Engineer: The target is histidyl-tRNA synthetase from Bacilli, with this sequence: MLALEEEGIELDIEENLDLFIVTMGDQADRYAVKLLNHLRHNGIKADKDYLQRKIKGQMKQADRLGAKFTIVIGDQELENNKIDVKNMTTGESETIELDALVEYFKK

The starting minibinder is: MSAKDIIIKNMKELFSGVPEEKKEEAEKMLNVLIEIIREGEKLSLQKLKNKVMDKLLELPDEDDEDDDKLYYNTSQIFNSAIDNQ

Folding the sequences together gives this model.
Amino acid sequence: MLALEEEGIELDIEENLDLFIVTMGDQADRYAVKLLNHLRHNGIKADKDYLQRKIKGQMKQADRLGAKFTIVIGDQELENNKIDVKNMTTGESETIELDALVEYFKK
Amino acid sequence: MSAKDIIIKNMKELFSGVPEEKKEEAEKMLNVLIEIIREGEKLSLQKLKNKVMDKLLELPDEDDEDDDKLYYNTSQIFNSAIDNQ
Repeated sequence: MLALEEEGIELDIEENLDLFIVTMGDQADRYAVKLLNHLRHNGIKADKDYLQRKIKGQMKQADRLGAKFTIVIGDQELENNKIDVKNMTTGESETIELDALVEYFKK
Repeated sequence: MSAKDIIIKNMKELFSGVPEEKKEEAEKMLNVLIEIIREGEKLSLQKLKNKVMDKLLELPDEDDEDDDKLYYNTSQIFNSAIDNQ
């Protein structure tokens, strides 16, 4: 079942999700698919919603999956290359450049 | 006009744009958010944003377009203010 594990389908034996990607809008959703693949290839346990839920529904999914961090991507985040990375345990957020996300998790 | 005054002004404008049937609920939430901003006068804009955005997630469990826009655009009001400090 290589495709199951390599395509990011997580088995219940995995520990907490590192990052849940919340999106608003079709452009952000398409970008998030590429971002998710990039993050996973770098060893980051990431996931996103595939049912086009609204933001609150996505946040509830992130909470159910035990995500350590969340980000929200909309058109402005793509245009400005900036996101807030929210630590779900502390509630604290840090603004970083979107393309620095892998480096954020390696430190 | 302080950055917080600008944020409150822009939030009032944003929340006033909801459909008529949602105006009472939107006004109640807006007042709660303004109180969070007032009580947190010593907090950084980033910490205020975190508190406001967390409070917005406590809205009733209905996924609709208006609530989504309030959440996202409130975050952008804070982002603009943070970028200008």

Analyst: All structures and binding outcomes here are computed predictions, not laboratory measurements.

Engineer: The first trial swaps the binder's Leu57Gln and Gln76Met. Leu57, in helix 3, touches target Met59 and hydrogen-bonds through its backbone to target Lys56. Binder Gln76, in helix 4, meets target Gln76 and Glu77.

Analyst: The pair is computed to be unfavorable. Both positions keep their packing but lose their hydrogen bonds, and either loss could matter.

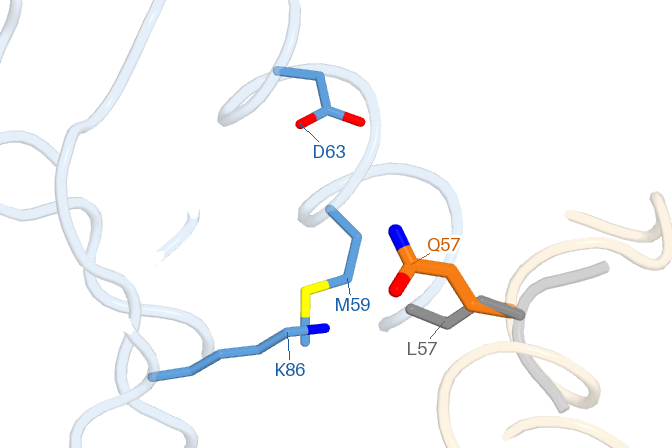
Leu57Gln near target Met59, Asp63 and Lys86, with the old side chain gray, the new one orange and target residues blue. These views use one predicted model apiece and draw its polar contacts as dashes; some don't hold up in repeat predictions, and the text doesn't count them.

Engineer: What about Asp63Ile, at a loop residue grazing target Lys54?

Analyst: It is computed to be neutral. Isoleucine finds no lasting contact, and the aspartate has little to lose in this pose.

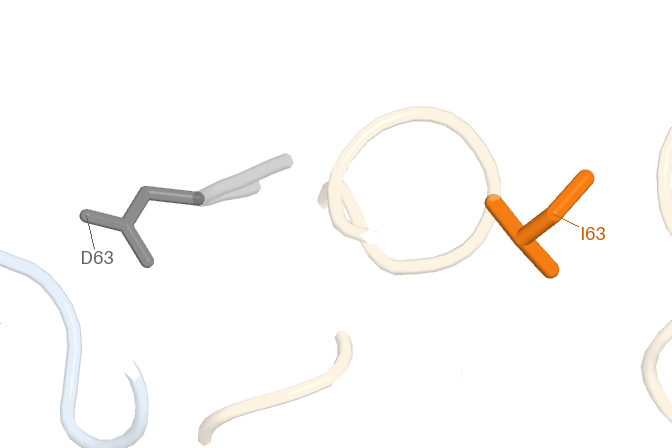
Asp63Ile, with the old binder overlaid on the new pose and no target residue nearby.

Engineer: Next are Asp68Ser and Gln76His. Asp68, in helix 4, lies against target Lys54 and Ile55, bonding to the latter's backbone. Binder Gln76 still meets target Gln76 and Glu77.

Analyst: Together they are computed to be favorable and become the baseline. The smaller serine keeps the backbone bond and reaches target Met24, while histidine hydrogen-bonds to both target Gln76 and Glu77. Binder Asp61 and Asp63 also engage target Lys56. Either swap could be responsible.

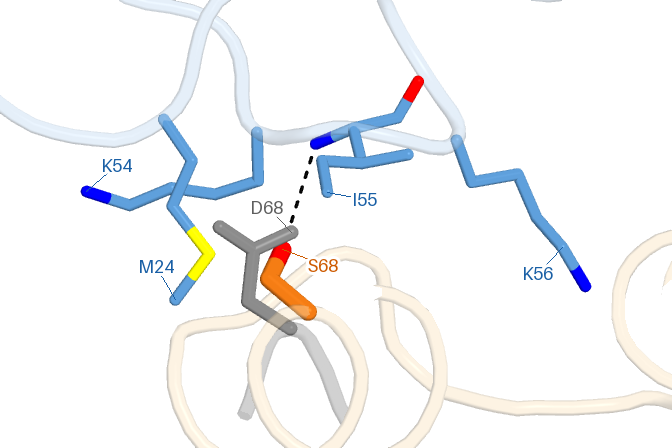
Asp68Ser beside target Met24, Lys54, Ile55 and Lys56.

Engineer: And Asp64Ser with Tyr72Gln? Loop residue Asp64 only brushes target Lys54. Tyr72, in helix 4, rests on target Met24, Val72 and Gly74 and hydrogen-bonds along target Asp75 to Glu77.

Analyst: This is computed to be strongly unfavorable, and no reliable bound arrangement emerges. I suspect the lost aromatic ring, whose broad surface glutamine cannot replace.

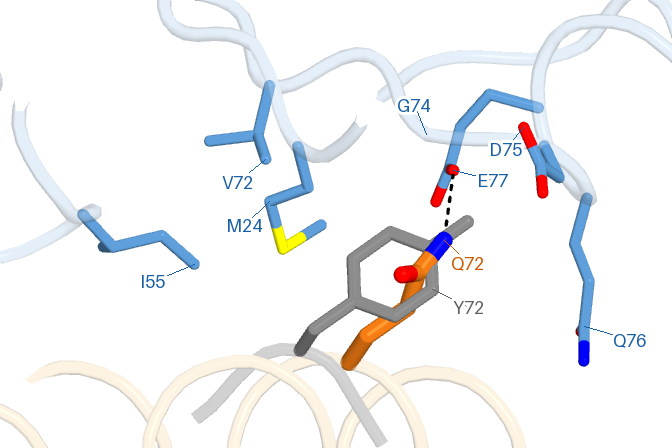
Tyr72Gln among target Met24, Ile55, Val72 and Gly74 through Glu77.

Engineer: How does Ser75Asp fare? That helix 4 serine just skims target Asp84.

Analyst: On its own, it is computed to be highly unfavorable. The new carboxylate sits near target Glu77 and Asp84, so repulsion is the likely cause.

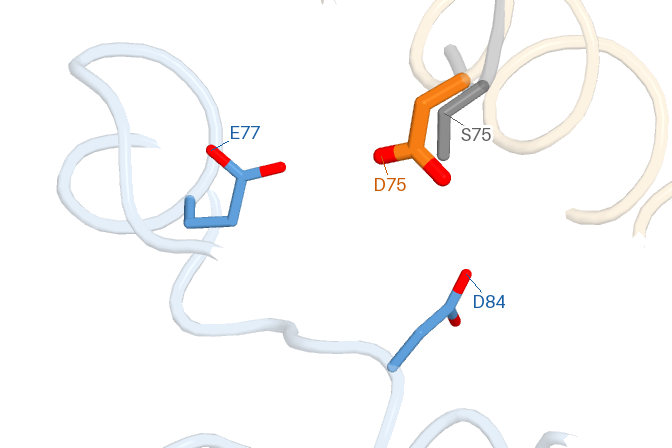
Ser75Asp near target Glu77 and Asp84.

Engineer: Consider Glu65Ser and His76Arg. Glu65, early in helix 4, forms a salt bridge with target Lys54, and His76 bonds to target Gln76 and Glu77.

Analyst: The combination is computed to be very unfavorable. Serine gives up the salt bridge, and arginine leans on target Gln76 without either hydrogen bond. Both ends of the helix probably suffer.

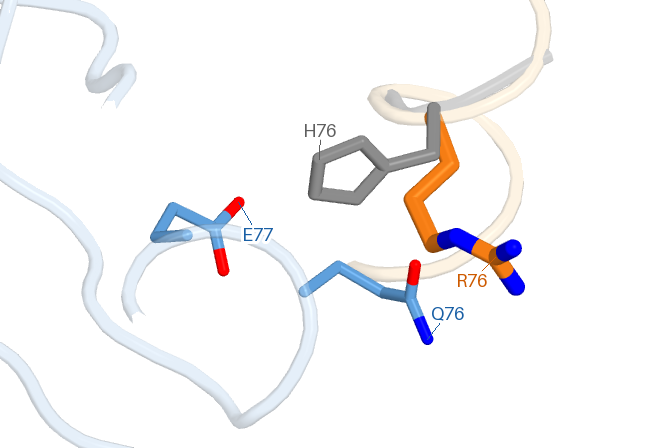
His76Arg beside target Gln76 and Glu77.

Engineer: Asp54Asn changes a helix 3 residue that has a salt bridge to target Lys86. What happens?

Analyst: The swap is computed to be favorable and joins the baseline. Asparagine hydrogen-bonds to target Lys86 and also to the backbone of target Gly91. An amide can donate as well as accept, which may outweigh the lost charge.

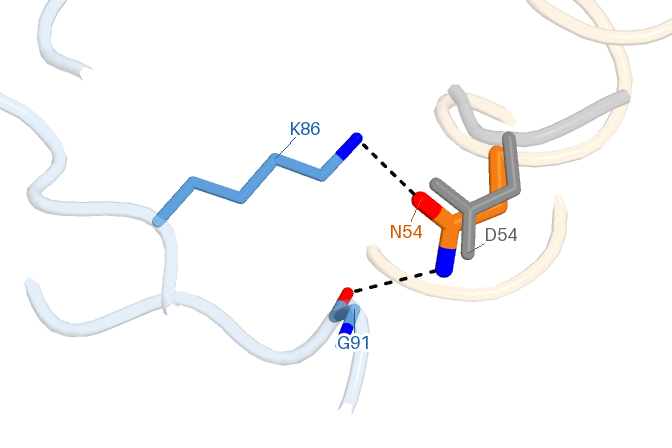
Asp54Asn with target Lys86 and Gly91.

Engineer: Now take Asn50Asp with Asp64Ser. Asn50, in helix 3, touches target Glu92 and bonds to the backbone and side chain of target Ser93. Asp64 grazes target Lys54.

Analyst: These are computed to be favorable, so the baseline takes both. Each residue keeps its contacts, leaving the gain unexplained. Ser64's presence here does point to Tyr72Gln as the source of the earlier collapse.

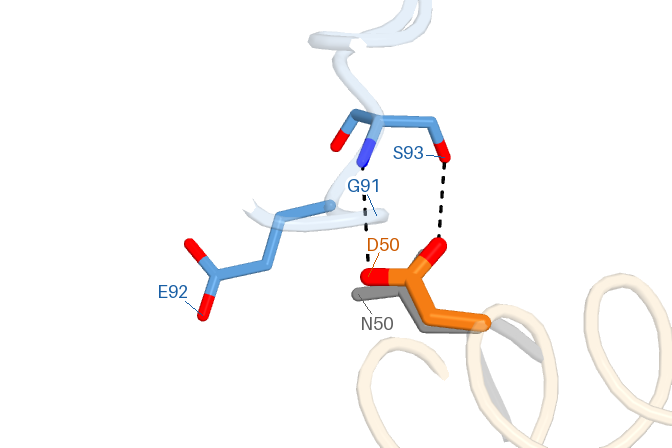
Asn50Asp beside target Gly91, Glu92 and Ser93.

Engineer: What of Gln46Asn and Tyr72Pro? Gln46, in helix 3, hydrogen-bonds to target Ser93, and Tyr72 spans the patch from target Met24 to Glu77.

Analyst: The result is computed to be severely unfavorable, with no dependable placement of the binder. Proline removes the ring and may distort helix 4, though the shorter reach of Asn46 could contribute.

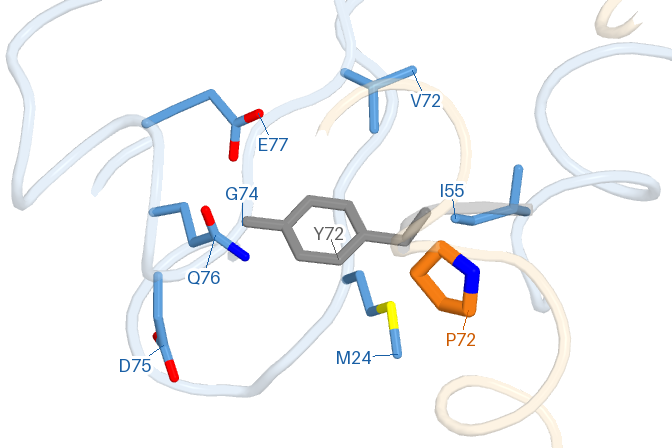
Tyr72Pro overlaid on the earlier pose, among target Met24, Ile55, Val72 and Gly74 through Glu77.

Engineer: Another trial pairs Gln46Asp with Leu59Arg. Gln46 bonds to target Ser93, while the backbone of loop residue Leu59 bonds to target Lys56.

Analyst: That is computed to be unfavorable. Asp46 loses hold of the target, and Arg59 brings positive charge near target Lys56, which loses its salt bridge to binder Asp61. Short reach and repulsion are both plausible causes.

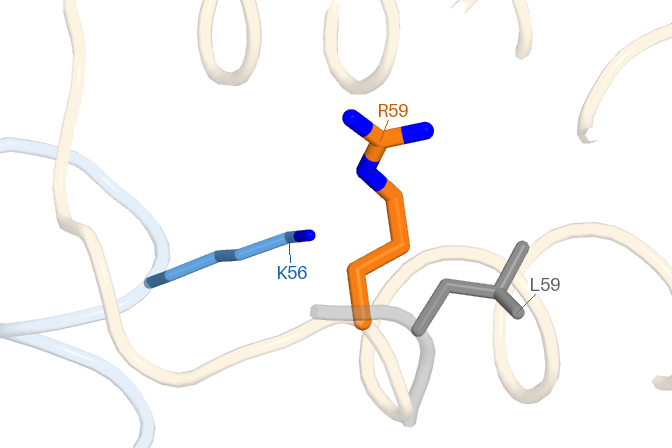
Leu59Arg near target Lys56.

Engineer: And His76Tyr with Asn79Arg? His76 bonds to target Gln76 and Glu77, and Asn79, further along helix 4, to target Asp84.

Analyst: This variant is computed to be unfavorable. Arginine gains a salt bridge to target Asp84 and a hydrogen bond to target Thr95, but approaches target Lys82. Tyrosine drops the bond to target Glu77. Those costs seem to exceed the gains.

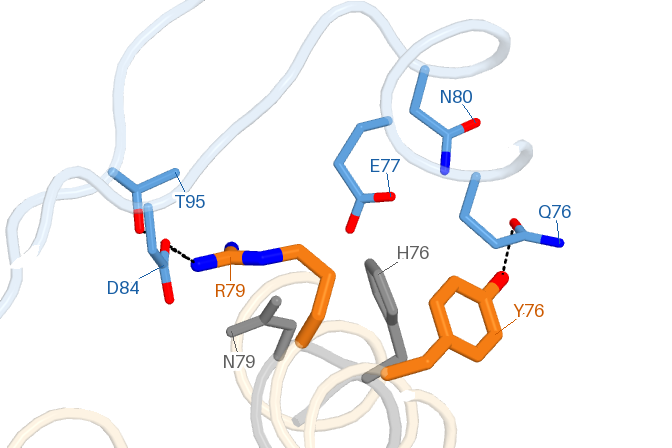
His76Tyr and Asn79Arg near target Gln76, Glu77, Asn80, Asp84 and Thr95.

Engineer: Does Asn73Gly matter? The helix 4 asparagine lightly touches target Gln76.

Analyst: The effect is computed to be neutral, so the baseline stands. Glycine makes no persistent contact, suggesting this side chain adds little.

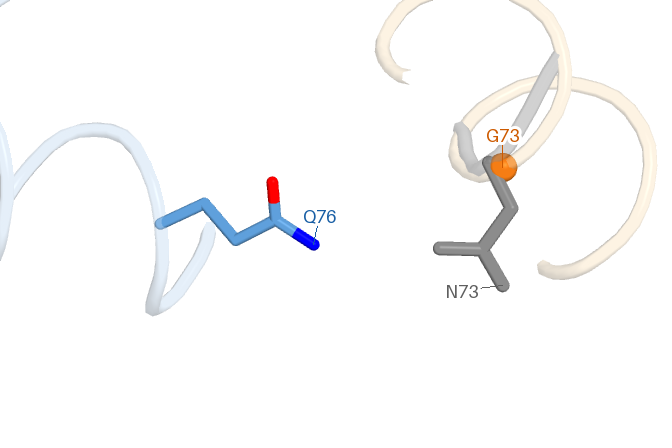
Asn73Gly near target Gln76.

Engineer: Next come Ser64Pro and Asn79Ile. Ser64 brushes target Lys54, and Asn79 hydrogen-bonds to target Asp84.

Analyst: Jointly they are computed to be unfavorable. Proline settles against target Lys54, but isoleucine cannot bond to the carboxylate and loses contact. That loss, or a stiffer loop, may explain it.

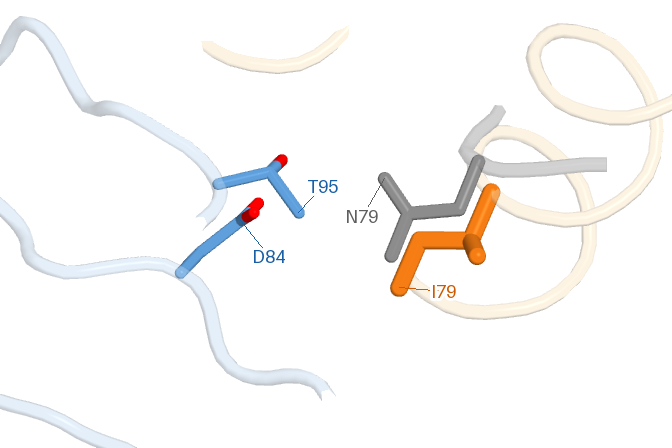
Asn79Ile near target Asp84 and Thr95.

Engineer: What about Lys4Gln in helix 1 and Lys28Glu in helix 2? Neither lysine has a regular target partner.

Analyst: They are computed to be neutral. The replacements also stay clear of the target, presumably too distant for their charge to matter.

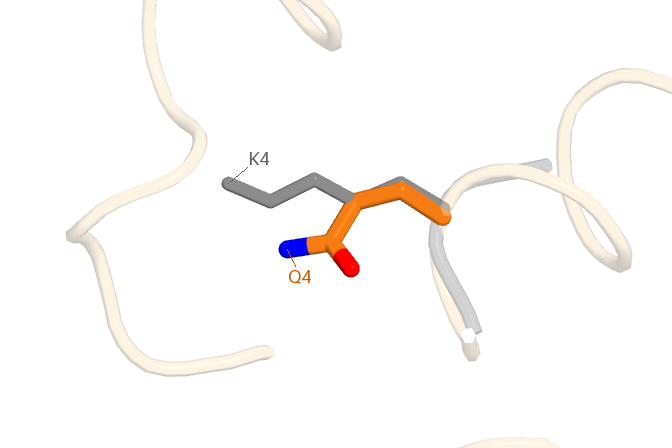
Lys4Gln, with no target residue close enough to draw.

Engineer: Take Asp50Ile and Leu59Glu. Asp50 touches target Glu92 and bonds to target Ser93; Leu59's backbone bonds to target Lys56.

Analyst: This pairing is computed to be markedly unfavorable. Glu59 keeps the backbone bond, but Ile50 only packs against target Glu92. Losing the bonds to target Ser93 is the likelier cause, though it isn't isolated.

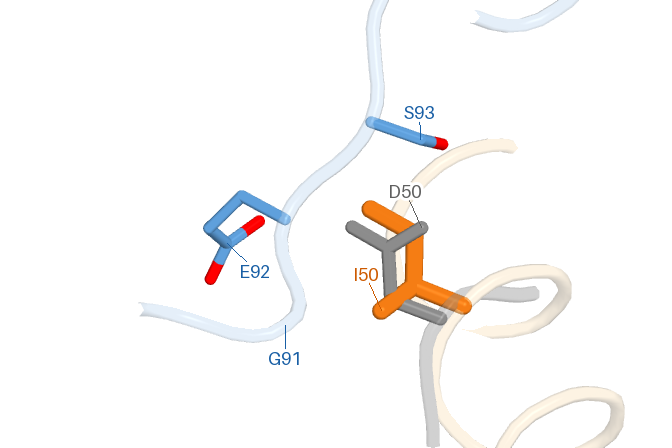
Asp50Ile beside target Gly91, Glu92 and Ser93.

Engineer: How about Asp63Leu with Ser68Leu? Asp63 now lies against target Lys54 and Lys56 and bonds to the backbone of target Lys56 and Gly57. Ser68 meets target Met24 and Ile55.

Analyst: They are computed to be strongly unfavorable, leaving no trustworthy model of the complex. Leucine side chains cannot hydrogen-bond, and the extra bulk at 68 may not fit.

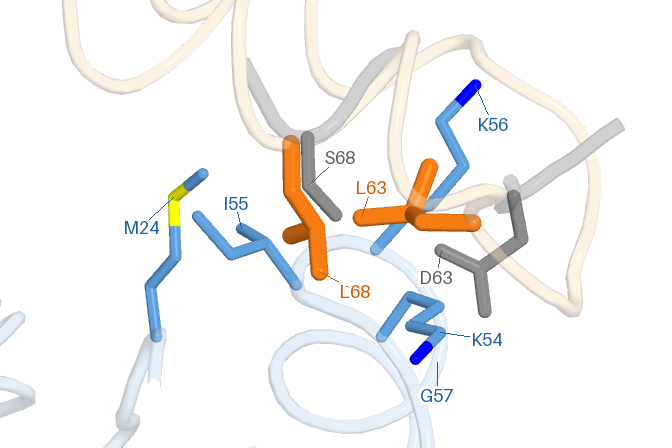
Asp63Leu and Ser68Leu overlaid on the earlier pose, near target Met24 and Lys54 through Gly57.

Engineer: And Ser68Asp with Tyr72Arg? Ser68 bonds to target Ile55's backbone and touches target Met24, and Tyr72 covers its broad patch beside it.

Analyst: The change is computed to be unfavorable. Asp68 regains its original contacts, while Arg72 touches only target Met24. The missing tyrosine network probably matters, but this also undoes half of an earlier favorable pair.

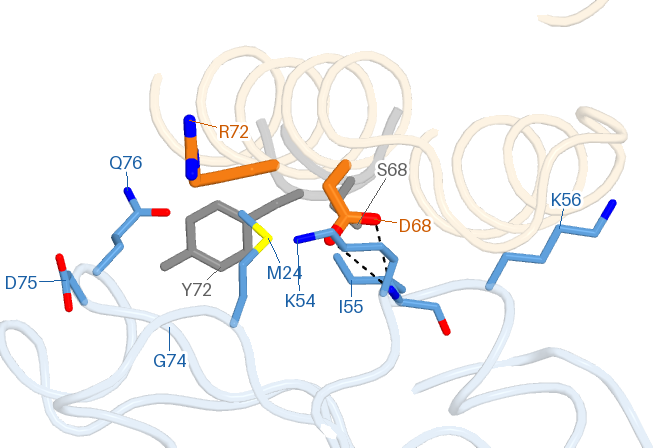
Tyr72Arg and Ser68Asp near target Met24, Lys54 through Lys56 and Gly74 through Gln76.

Engineer: What do Asn54Leu and Asp63Val do? Asn54 bonds to target Lys86 and Gly91, and Asp63 to the backbone of target Lys56 and Gly57.

Analyst: The outcome is computed to be very unfavorable. Both hydrophobic replacements lose contact with the target. Asp63Ile was neutral before the loop made these bonds, so either Asp63 has become important or Asn54Leu accounts for the damage.

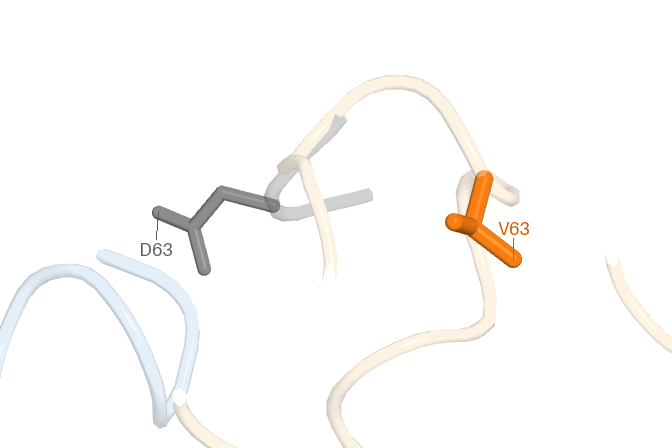
Asp63Val, with the old binder overlaid on the new pose and no target residue nearby.

Engineer: Which design is best overall?

Analyst: The baseline carrying Asn50Asp, Asp54Asn, Asp64Ser, Asp68Ser and Gln76His is computed to be far more favorable than the start, with a confidently predicted interface. Its sequence is: MSAKDIIIKNMKELFSGVPEEKKEEAEKMLNVLIEIIREGEKLSLQKLKDKVMNKLLELPDEDSEDDSKLYYNTSHIFNSAIDNQ

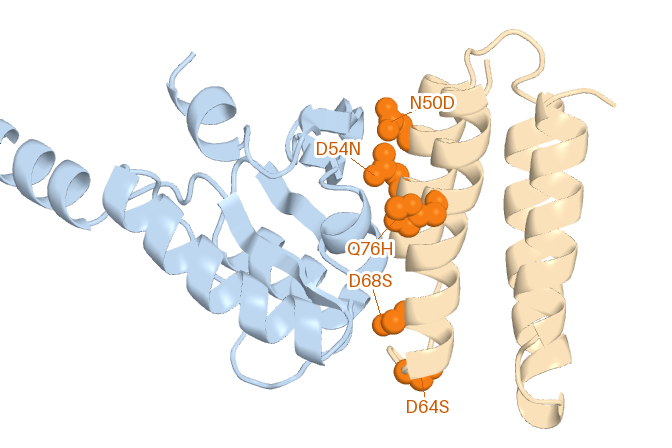
The final complex, with the target pale blue, the binder pale orange and changed side chains as orange spheres.

Engineer: What does this target want from a binder?

Analyst: The predictions favor a largely polar interface around binder Tyr72, whose ring packs near target Met24 and which hydrogen-bonds along target Asp75 to Glu77. Helix 4 also does best with a small polar residue at 68 against target Ile55, histidine at 76 for target Gln76 and Glu77, and asparagine at 79 for target Asp84.

On helix 3, they favor Gln46 and Asp50 bonding to target Ser93, and an amide at 54 linking target Lys86 and Gly91. The best design also keeps Lys49 paired with target Asp84, Leu57 against target Met59, and the acidic Asp61, Asp63 and Glu65 facing target Lys54 and Lys56.

They argue against replacing Tyr72, putting an acid at 75, placing positive charge beside target Lys56, or trading hydrogen-bonding side chains for hydrophobic ones. Most of these preferences come from paired swaps, so the evidence on single residues is firmest for Asp54Asn and Ser75Asp.